Engineer: The target is a glutaredoxin family protein: MSEITLTLIGKPGCHLCDDAEAVVATVVKALPEQNIAVEELSIEDDKELFDSYWDQIPVLLINGKVHNYWRIDPERLTTALKELS

The starting binder is a nanobody, numbered sequentially: QVQLAETGGGLVQPGGARTLSCAASESISNFIIMGWYRQAPGKPRELVAEIRSLDPTYYGDSLKGRFTISRDNAANTVNLQMNNLAPEDTALYYCNAFGLKGREIVDYWGQGTQVTVSS

In silico complex, binder last:
Amino acid sequence: MSEITLTLIGKPGCHLCDDAEAVVATVVKALPEQNIAVEELSIEDDKELFDSYWDQIPVLLINGKVHNYWRIDPERLTTALKELS
Amino acid sequence: QVQLAETGGGLVQPGGARTLSCAASESISNFIIMGWYRQAPGKPRELVAEIRSLDPTYYGDSLKGRFTISRDNAANTVNLQMNNLAPEDTALYYCNAFGLKGREIVDYWGQGTQVTVSS
């Protein structure tokens, strides 16, 4: 399976979460040849997410493993995605 | 289905100015990235400018200083102000809207509006 799943965990009204979402969107838009799925989850909607991440959002996971907290470097993310394809 | 409608194109003299507008059928705040692209005959489509929901604008390399992208929430449009136009700016200008909606990527394009700068 070559599908890559990005999971962005945050909450509504979070400035850093909005910034992270924009970086993810920009990187994904630039890699149209890759099989990337993106899901956005909120700690407000899931008790397990809250318990795991409440003080660390935004969190970006790549295939279930933490890639970054708070701010995402677009070049690092792009490199990580290219290495997985 | 989201529709994007571009207006403001037409014939313009060299050195002139134009404002292009992109109206969306839903709130422009629903998209993470909105932007303007252009395509001249025989050339690939290229980025002109884009605006993110919370970030500063980004422009194509040679266009900074002449073109300005802005968001007009009251009119629900994303606008491209073009100044000091030259014949090389002649192209079909497209509006684009890109977002992440839950578990879905969305990427909508307008039909385009022609800007022609006379020689």

Analyst: All structures and binding effects here, however plausible, are predictions rather than measurements.

Engineer: What does Leu54Phe+Gly102Ser do to the binder? Leu54 rests against target Asp18, and Gly102 forms a backbone hydrogen bond with target Glu40.

Analyst: The variant is predicted to bind more weakly, so the starting design remains the parent. It has no reliable placement on the target, and neither swap can be singled out.

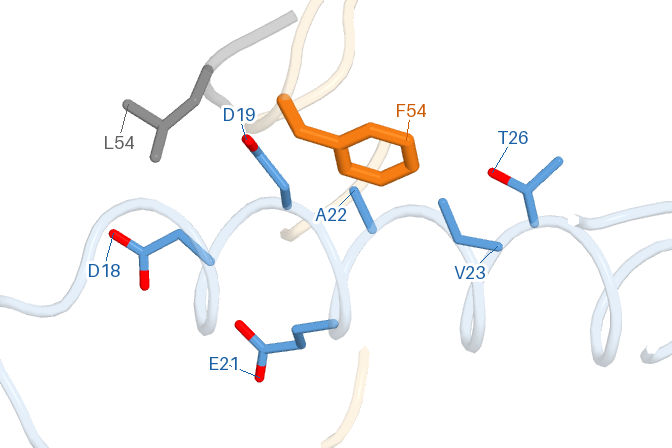
Leu54Phe is overlaid on the parent's pose near target Asp18 and Asp19, with the old side chain gray, the new one orange and target residues blue. In every panel, a dashed line is a polar contact in that particular model; the text follows the consensus of the predictions, so the two can differ.

Engineer: How about Ile33Val+Arg103Lys? Ile33 touches target Ala25 and Thr26, while Arg103 forms a salt bridge with target Glu39.

Analyst: That is a large predicted loss, with no dependable binding geometry. Both swaps keep the side chain's character but shorten it, so reach may matter at one or both sites.

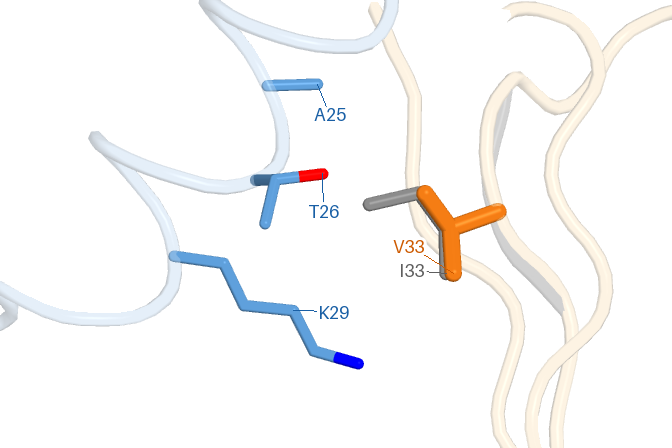
Ile33Val is overlaid on the parent's pose beside target Ala25, Thr26 and Lys29.

Engineer: And Gly102Ser+Ile105Gly? Gly102 bonds to the backbone of target Glu40, and Ile105 lies against target Val28.

Analyst: The pair is expected to hurt badly, and the binder's position on the target is uncertain. Glycine removes a hydrophobic side chain and serine may restrict the CDR3 loop, so either could contribute.

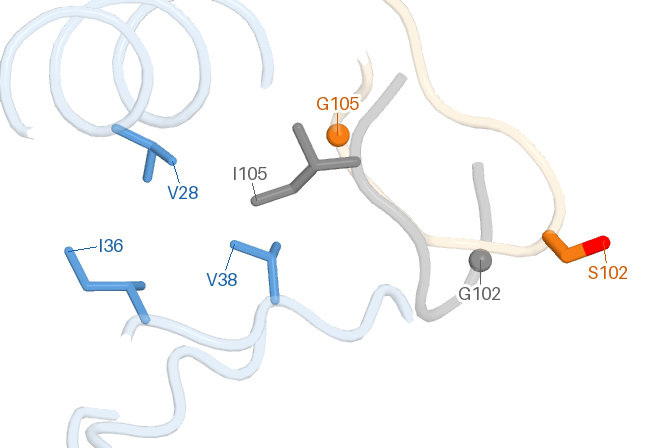
Gly102Ser+Ile105Gly is overlaid on the parent's pose near target Val28, Ile36 and Val38.

Engineer: What about Leu54Gly, in CDR2, where the leucine meets target Asp18?

Analyst: Predicted binding is about the same, and the parent stays. Glycine makes no lasting contact, and the binder also loses the Tyr37 hydrogen bond to target Lys29 and the Leu100 contact with target Ala25. Leu54 seems to contribute little.

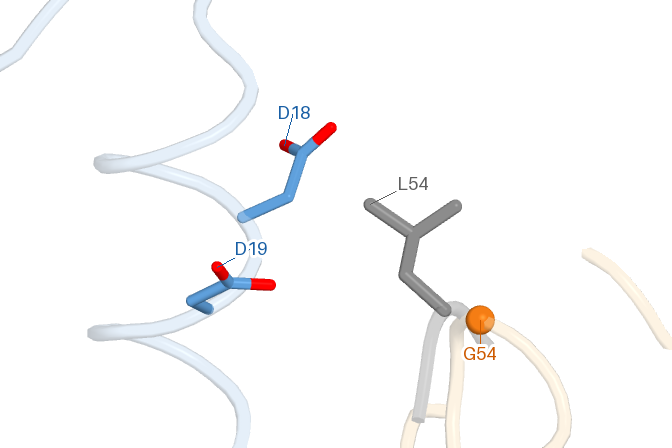
Leu54Gly is shown with target Asp18 and Asp19.

Engineer: In CDR3, binder Leu100 touches target Val24, Ala25 and Val38. How does Leu100Phe fare?

Analyst: It is predicted to bind far more tightly and becomes the parent. The ring touches the same residues, probably filling the hydrophobic space between the target's helix and strand more fully. Binder Arg103 gains a salt bridge to target Glu3 and a backbone hydrogen bond to target Val38, while binder Ile105 reaches target Ile36.

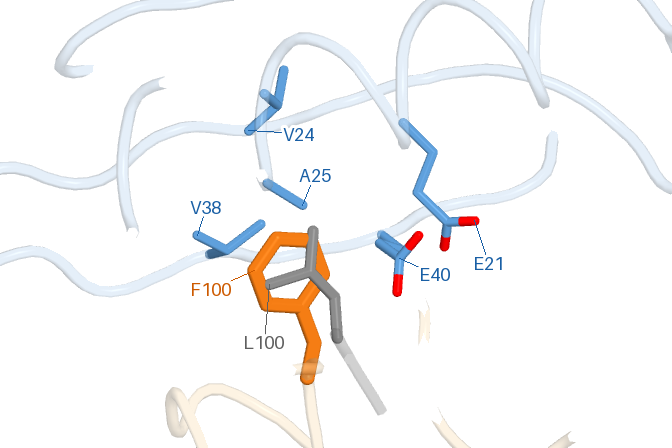
Leu100Phe is shown among target Glu21, Val24, Ala25, Val38 and Glu40.

Engineer: Binder Glu104 has no stable contact with the target. What happens with Glu104Ala?

Analyst: The variant is predicted to bind much worse. Alanine grazes target Val38. Binder Arg103 trades its bonds to target Glu3 and Val38 for contact with Glu40, and binder Phe100 shifts from target Ala25 toward Glu21. The glutamate may help hold the loop in shape.

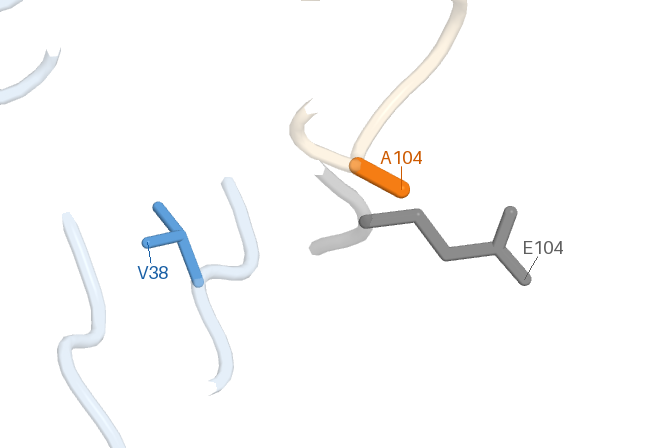
Glu104Ala is shown near target Val38, with the parent overlaid on the new pose.

Engineer: What of Ile105Val? The isoleucine sits against target Val28 and Ile36.

Analyst: No real change is predicted, so the parent keeps isoleucine. Valine holds on to target Val28 but loses Ile36, suggesting that the latter contact is dispensable.

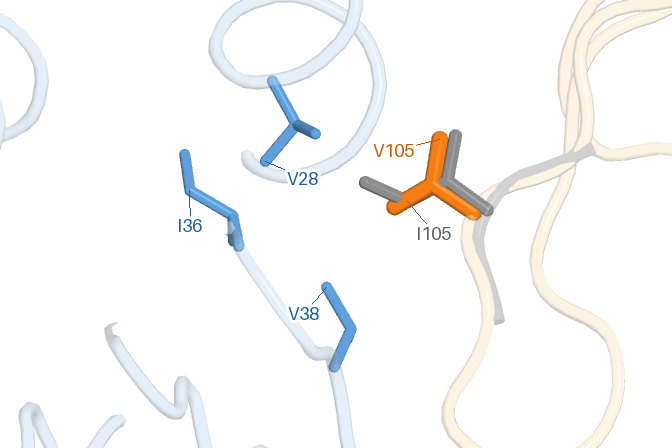
Ile105Val is shown with target Val28, Ile36 and Val38.

Engineer: And Leu54Asn+Ile105Ala, changing the residue on target Asp18 and the one on target Val28 and Ile36?

Analyst: Expected binding stays about level, and neither swap is kept. Asn54 still touches target Asp18 and adds a hydrogen bond to Asp19, while Ala105 only brushes target Val28. The new bond might offset the lost packing, or both changes might matter little.

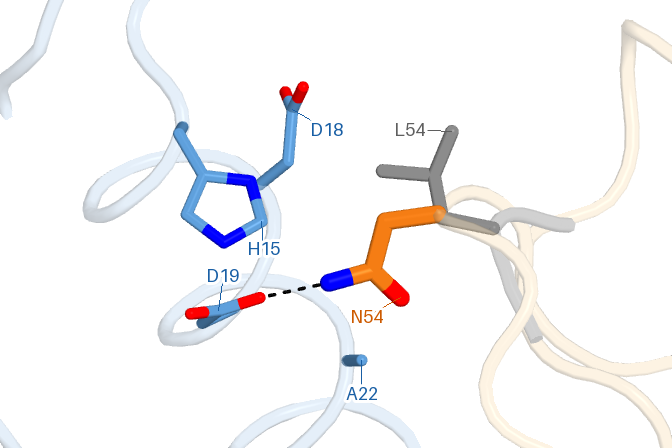
Leu54Asn is shown with target His15, Asp18, Asp19 and Ala22.

Engineer: How does Arg103Lys+Ile105Leu compare? Arg103 bridges to target Glu3 and Glu39 and bonds to the Val38 backbone. Ile105 touches target Val28 and Ile36.

Analyst: A large loss is predicted. Lysine instead lies against target Glu40 and pairs with Asp45, while leucine meets target Ala25, Val28 and Val38. Binder Ile33 and Phe100 lose target Ala25. The interface seems to shift, and either swap could be responsible.

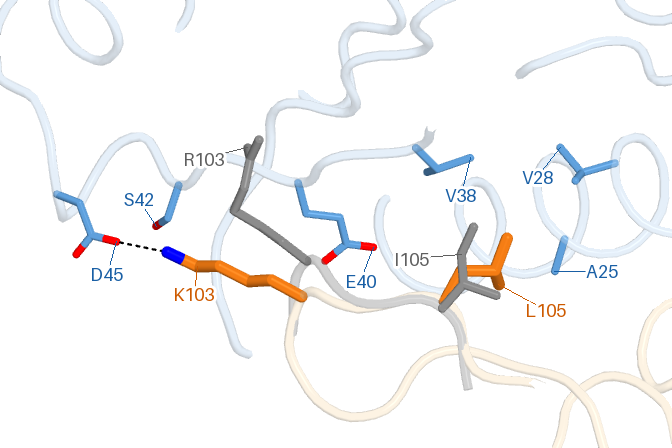
Arg103Lys+Ile105Leu is shown near target Val28, Glu40 and Asp45, with the parent overlaid on the new pose.

Engineer: What about Ile32Leu+Phe100Tyr? Ile32, in CDR1, touches target Glu21 and Ala25, and Phe100 covers target Val24, Ala25 and Val38.

Analyst: This variant is predicted to bind far more weakly, with no trustworthy pose. Burying tyrosine's hydroxyl in a hydrophobic patch could be costly, but the altered branching at binder position 32 may also matter.

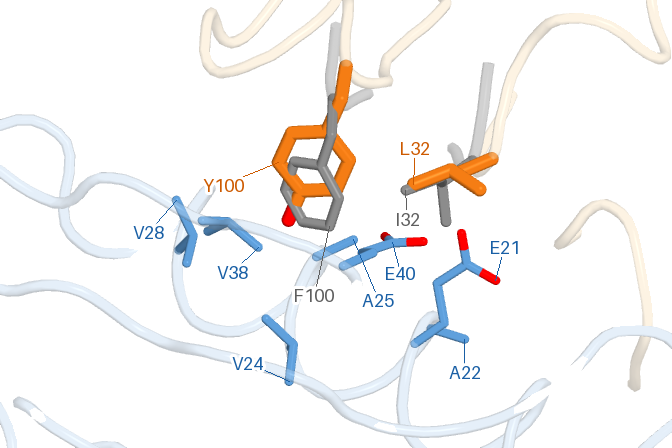
Ile32Leu+Phe100Tyr is shown with target Glu21, Val24, Ala25 and Val38.

Engineer: And Phe100Met alone, replacing the ring on target Val24, Ala25 and Val38?

Analyst: It is expected to hurt greatly, and no clear binding arrangement emerges. Methionine is hydrophobic too, but its flexible chain probably cannot stand in for a broad, rigid ring.

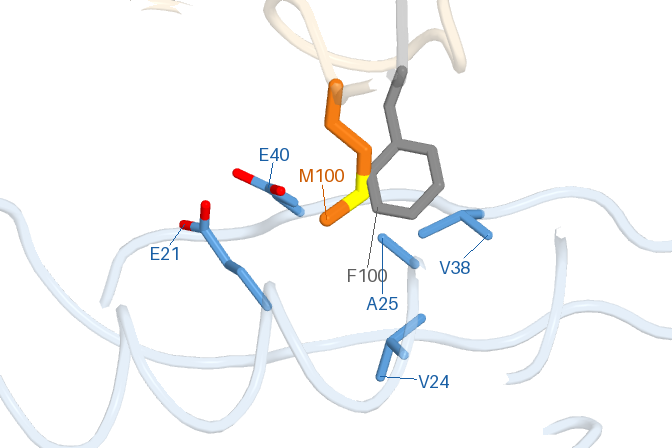
Phe100Met is shown beside target Val24, Ala25 and Val38.

Engineer: Phe100Leu+Gly102Asn changes that same ring, plus a glycine that now just grazes target Val38. What follows?

Analyst: Predicted binding falls sharply. Leucine keeps target Val24, Ala25 and Val38, asparagine finds no steady partner, and binder Ile105 loses target Ile36. Undoing the earlier ring swap could account for this, leaving the asparagine's share unknown.

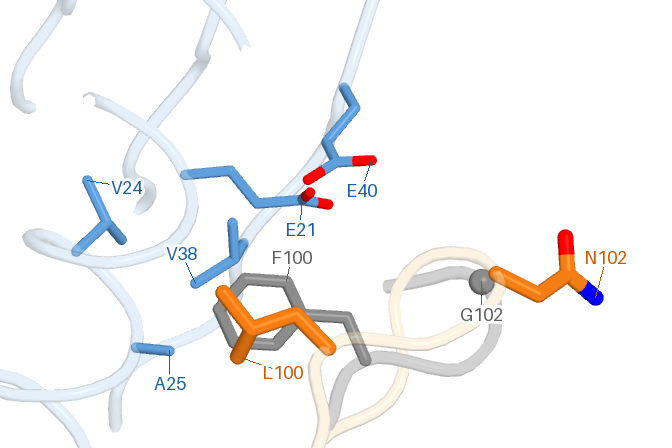
Phe100Leu+Gly102Asn is shown with target Val24, Ala25, Val38 and Glu40.

Engineer: What does Ile105Leu do by itself, where isoleucine meets target Val28 and Ile36?

Analyst: It is predicted to bind worse. Leucine contacts target Ala25, Val28 and Val38, while binder Ile33 and Phe100 lose target Ala25 and binder Phe98 loses target Val28. The same losses appear with Arg103Lys+Ile105Leu, suggesting that leucine's shape displaces its neighbors from the helix.

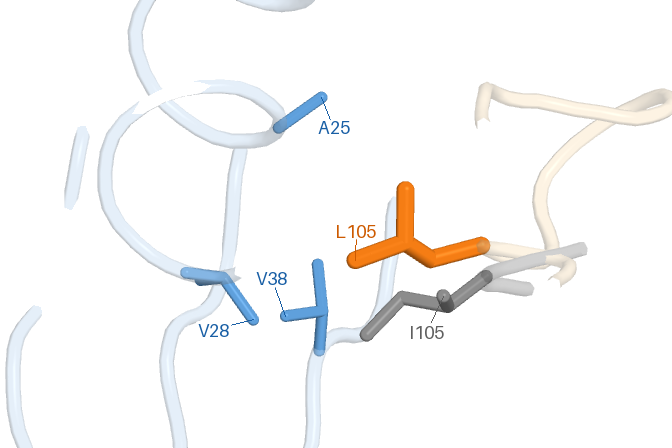
Ile105Leu is shown near target Ala25, Val28 and Val38, with the parent overlaid on the new pose.

Engineer: How about Ile32Arg+Phe98Asn? Ile32 rests on target Glu21 and Ala25, and Phe98 on target Ala25, Val28 and Lys29.

Analyst: The predicted loss is large, and the binder cannot be placed with confidence. Both swaps bring polar groups to a largely hydrophobic part of the helix, a plausible cost that cannot be assigned to either alone.

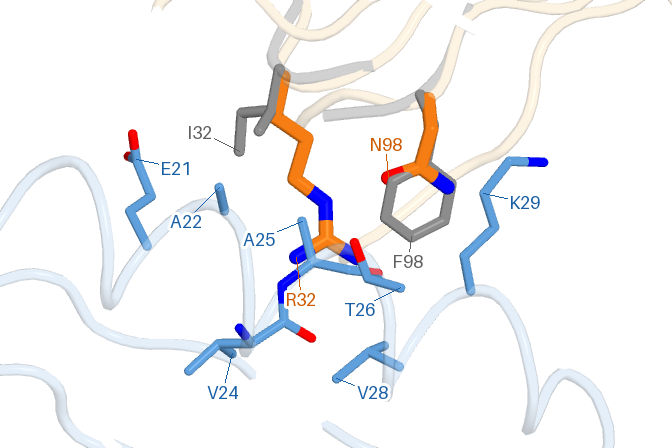
Ile32Arg+Phe98Asn is overlaid on the parent's pose near target Glu21, Ala25, Val28 and Lys29.

Engineer: What happens with Phe100Ile, where the ring lies on target Val24, Ala25 and Val38?

Analyst: The variant is predicted to bind far worse. Isoleucine keeps target Ala25 and Val38 but misses Val24. Binder Arg103 loses its bonds to target Glu3 and Val38, and binder Ile105 loses target Ile36. Those are the contacts that arrive with phenylalanine, so the ring probably helps position the rest of CDR3.

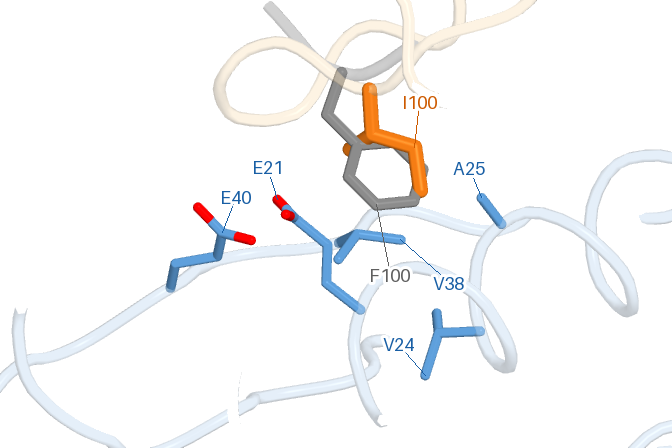
Phe100Ile is shown with target Val24, Ala25 and Val38.

Engineer: And Leu54Phe+Asp107Gly? Leu54 touches target Asp18, while Asp107 only skims target Lys29.

Analyst: Together they are expected to hurt severely, leaving the pose unresolved. This and the earlier variant carrying Phe54 both fare poorly, so a bulky ring may not suit that acidic spot, but neither isolates it. Glycine could also loosen CDR3.

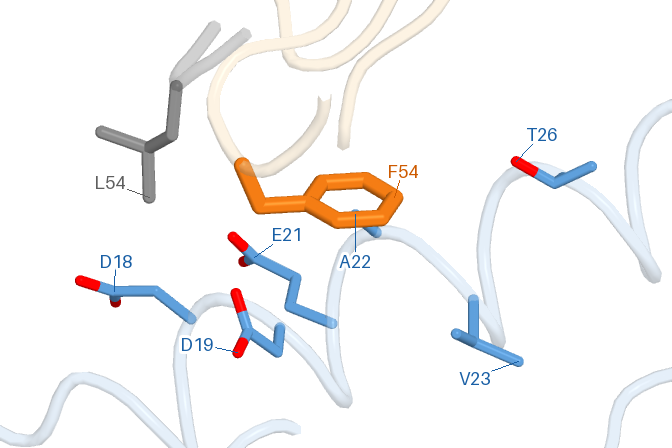
Leu54Phe is overlaid on the parent's pose beside target Asp18, Asp19 and Ala22.

Engineer: What about Leu54Gln+Arg103Asn? Leu54 meets target Asp18, and Arg103 engages target Glu3, Ala37, Val38 and Glu39.

Analyst: Much weaker binding is predicted. Glutamine makes only glancing contact with target His15 and Asp18, as does asparagine with target Ala37, Val38 and Glu39. Since binder position 54 tolerates even glycine, the loss of arginine's salt bridges and backbone bond is the likelier cause, though neither swap is tried alone.

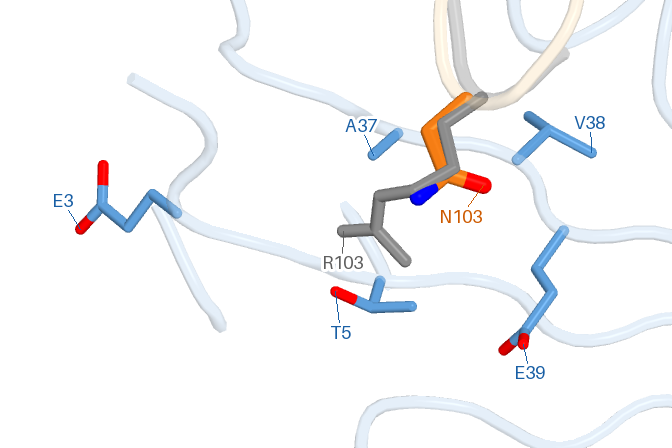
Arg103Asn is shown with target Glu3, Thr5, Ala37, Val38 and Glu39.

Engineer: How does Ile105Tyr fare, replacing the side chain against target Val28 and Ile36?

Analyst: It brings a large predicted loss, with no settled placement on the target. Valine is tolerated here while leucine is not, so the space seems sensitive to shape, and tyrosine is probably too bulky for it.

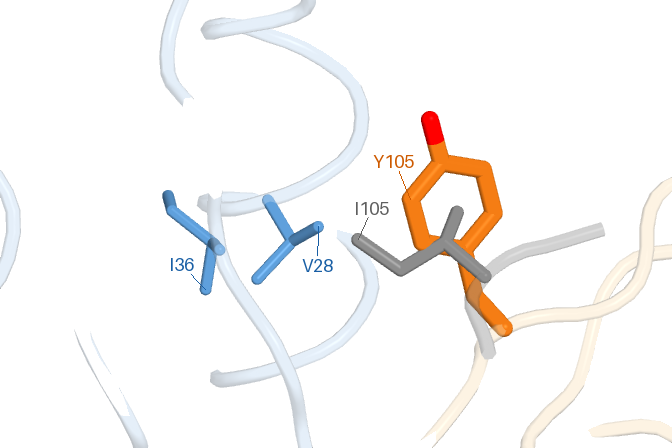
Ile105Tyr is shown beside target Val28 and Ile36.

Engineer: And Arg52Tyr+Leu54Asn, both in CDR2? Arg52 touches target Ala22 and hydrogen bonds to Thr26, while Leu54 rests against target Asp18.

Analyst: This variant is predicted to bind better and becomes the parent. Tyrosine keeps both of arginine's contacts, asparagine trades the packing on target Asp18 for a hydrogen bond to Asp19, and binder Glu50 gains a salt bridge with target Lys29. Removing arginine's positive charge may free Glu50 to pair with that lysine, and a small amide plausibly suits the acidic part of the helix. Neither swap is isolated, so the gain belongs to the pair.

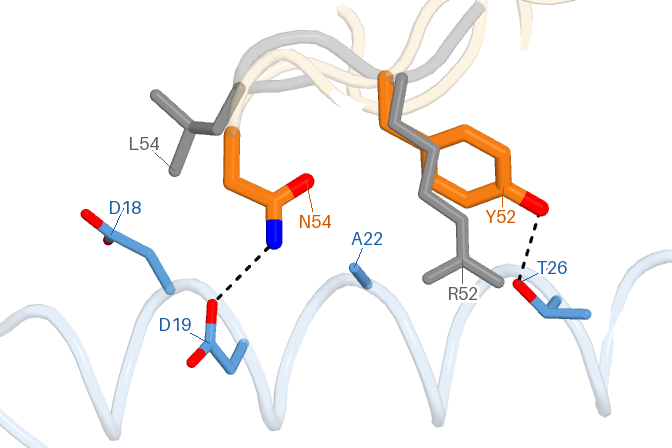
Arg52Tyr+Leu54Asn is shown with target Asp18, Asp19, Ala22 and Thr26.

Engineer: Which design is best overall?

Analyst: The one carrying Arg52Tyr+Leu54Asn+Leu100Phe, which has a confidently modelled interface and is predicted to bind far more tightly than the start: QVQLAETGGGLVQPGGARTLSCAASESISNFIIMGWYRQAPGKPRELVAEIYSNDPTYYGDSLKGRFTISRDNAANTVNLQMNNLAPEDTALYYCNAFGFKGREIVDYWGQGTQVTVSS

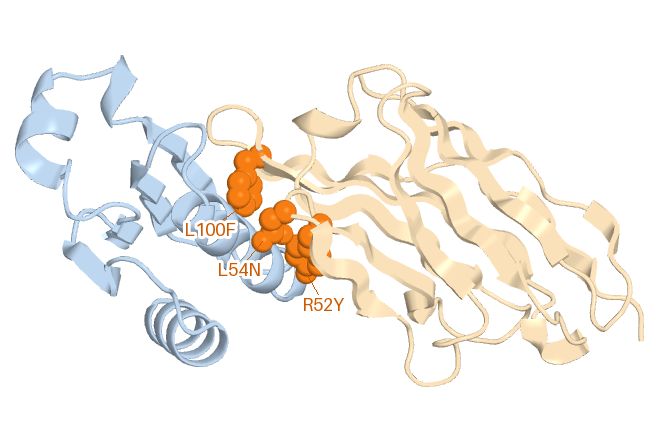
The whole final complex is shown with the target pale blue, the binder pale orange and the side chains of Arg52Tyr+Leu54Asn+Leu100Phe as orange spheres.

Engineer: What does this target want from a binder?

Analyst: Above all, the predictions favor phenylalanine at binder position 100, set against target Val24, Ala25 and Val38. Binder Ile32, Ile33 and Phe98 extend that hydrophobic cover along the helix, and isoleucine or valine at 105 meets target Val28. Around this core they favor binder Arg103 reaching target Glu3 and Glu39, with binder Glu104 retained, perhaps to shape the loop. In CDR2 they favor Tyr52 and Asn54 together, hydrogen bonding to target Thr26 and Asp19, while binder Tyr37, Glu50 and Asn96 hold target Lys29.

They argue against leucine, isoleucine or methionine at binder position 100, alanine at 104, and leucine or tyrosine at 105. Replacing Arg103, putting polar groups at 32 and 98, and placing tyrosine at 100 or phenylalanine at 54 also look unfavorable, though that evidence comes only from paired swaps.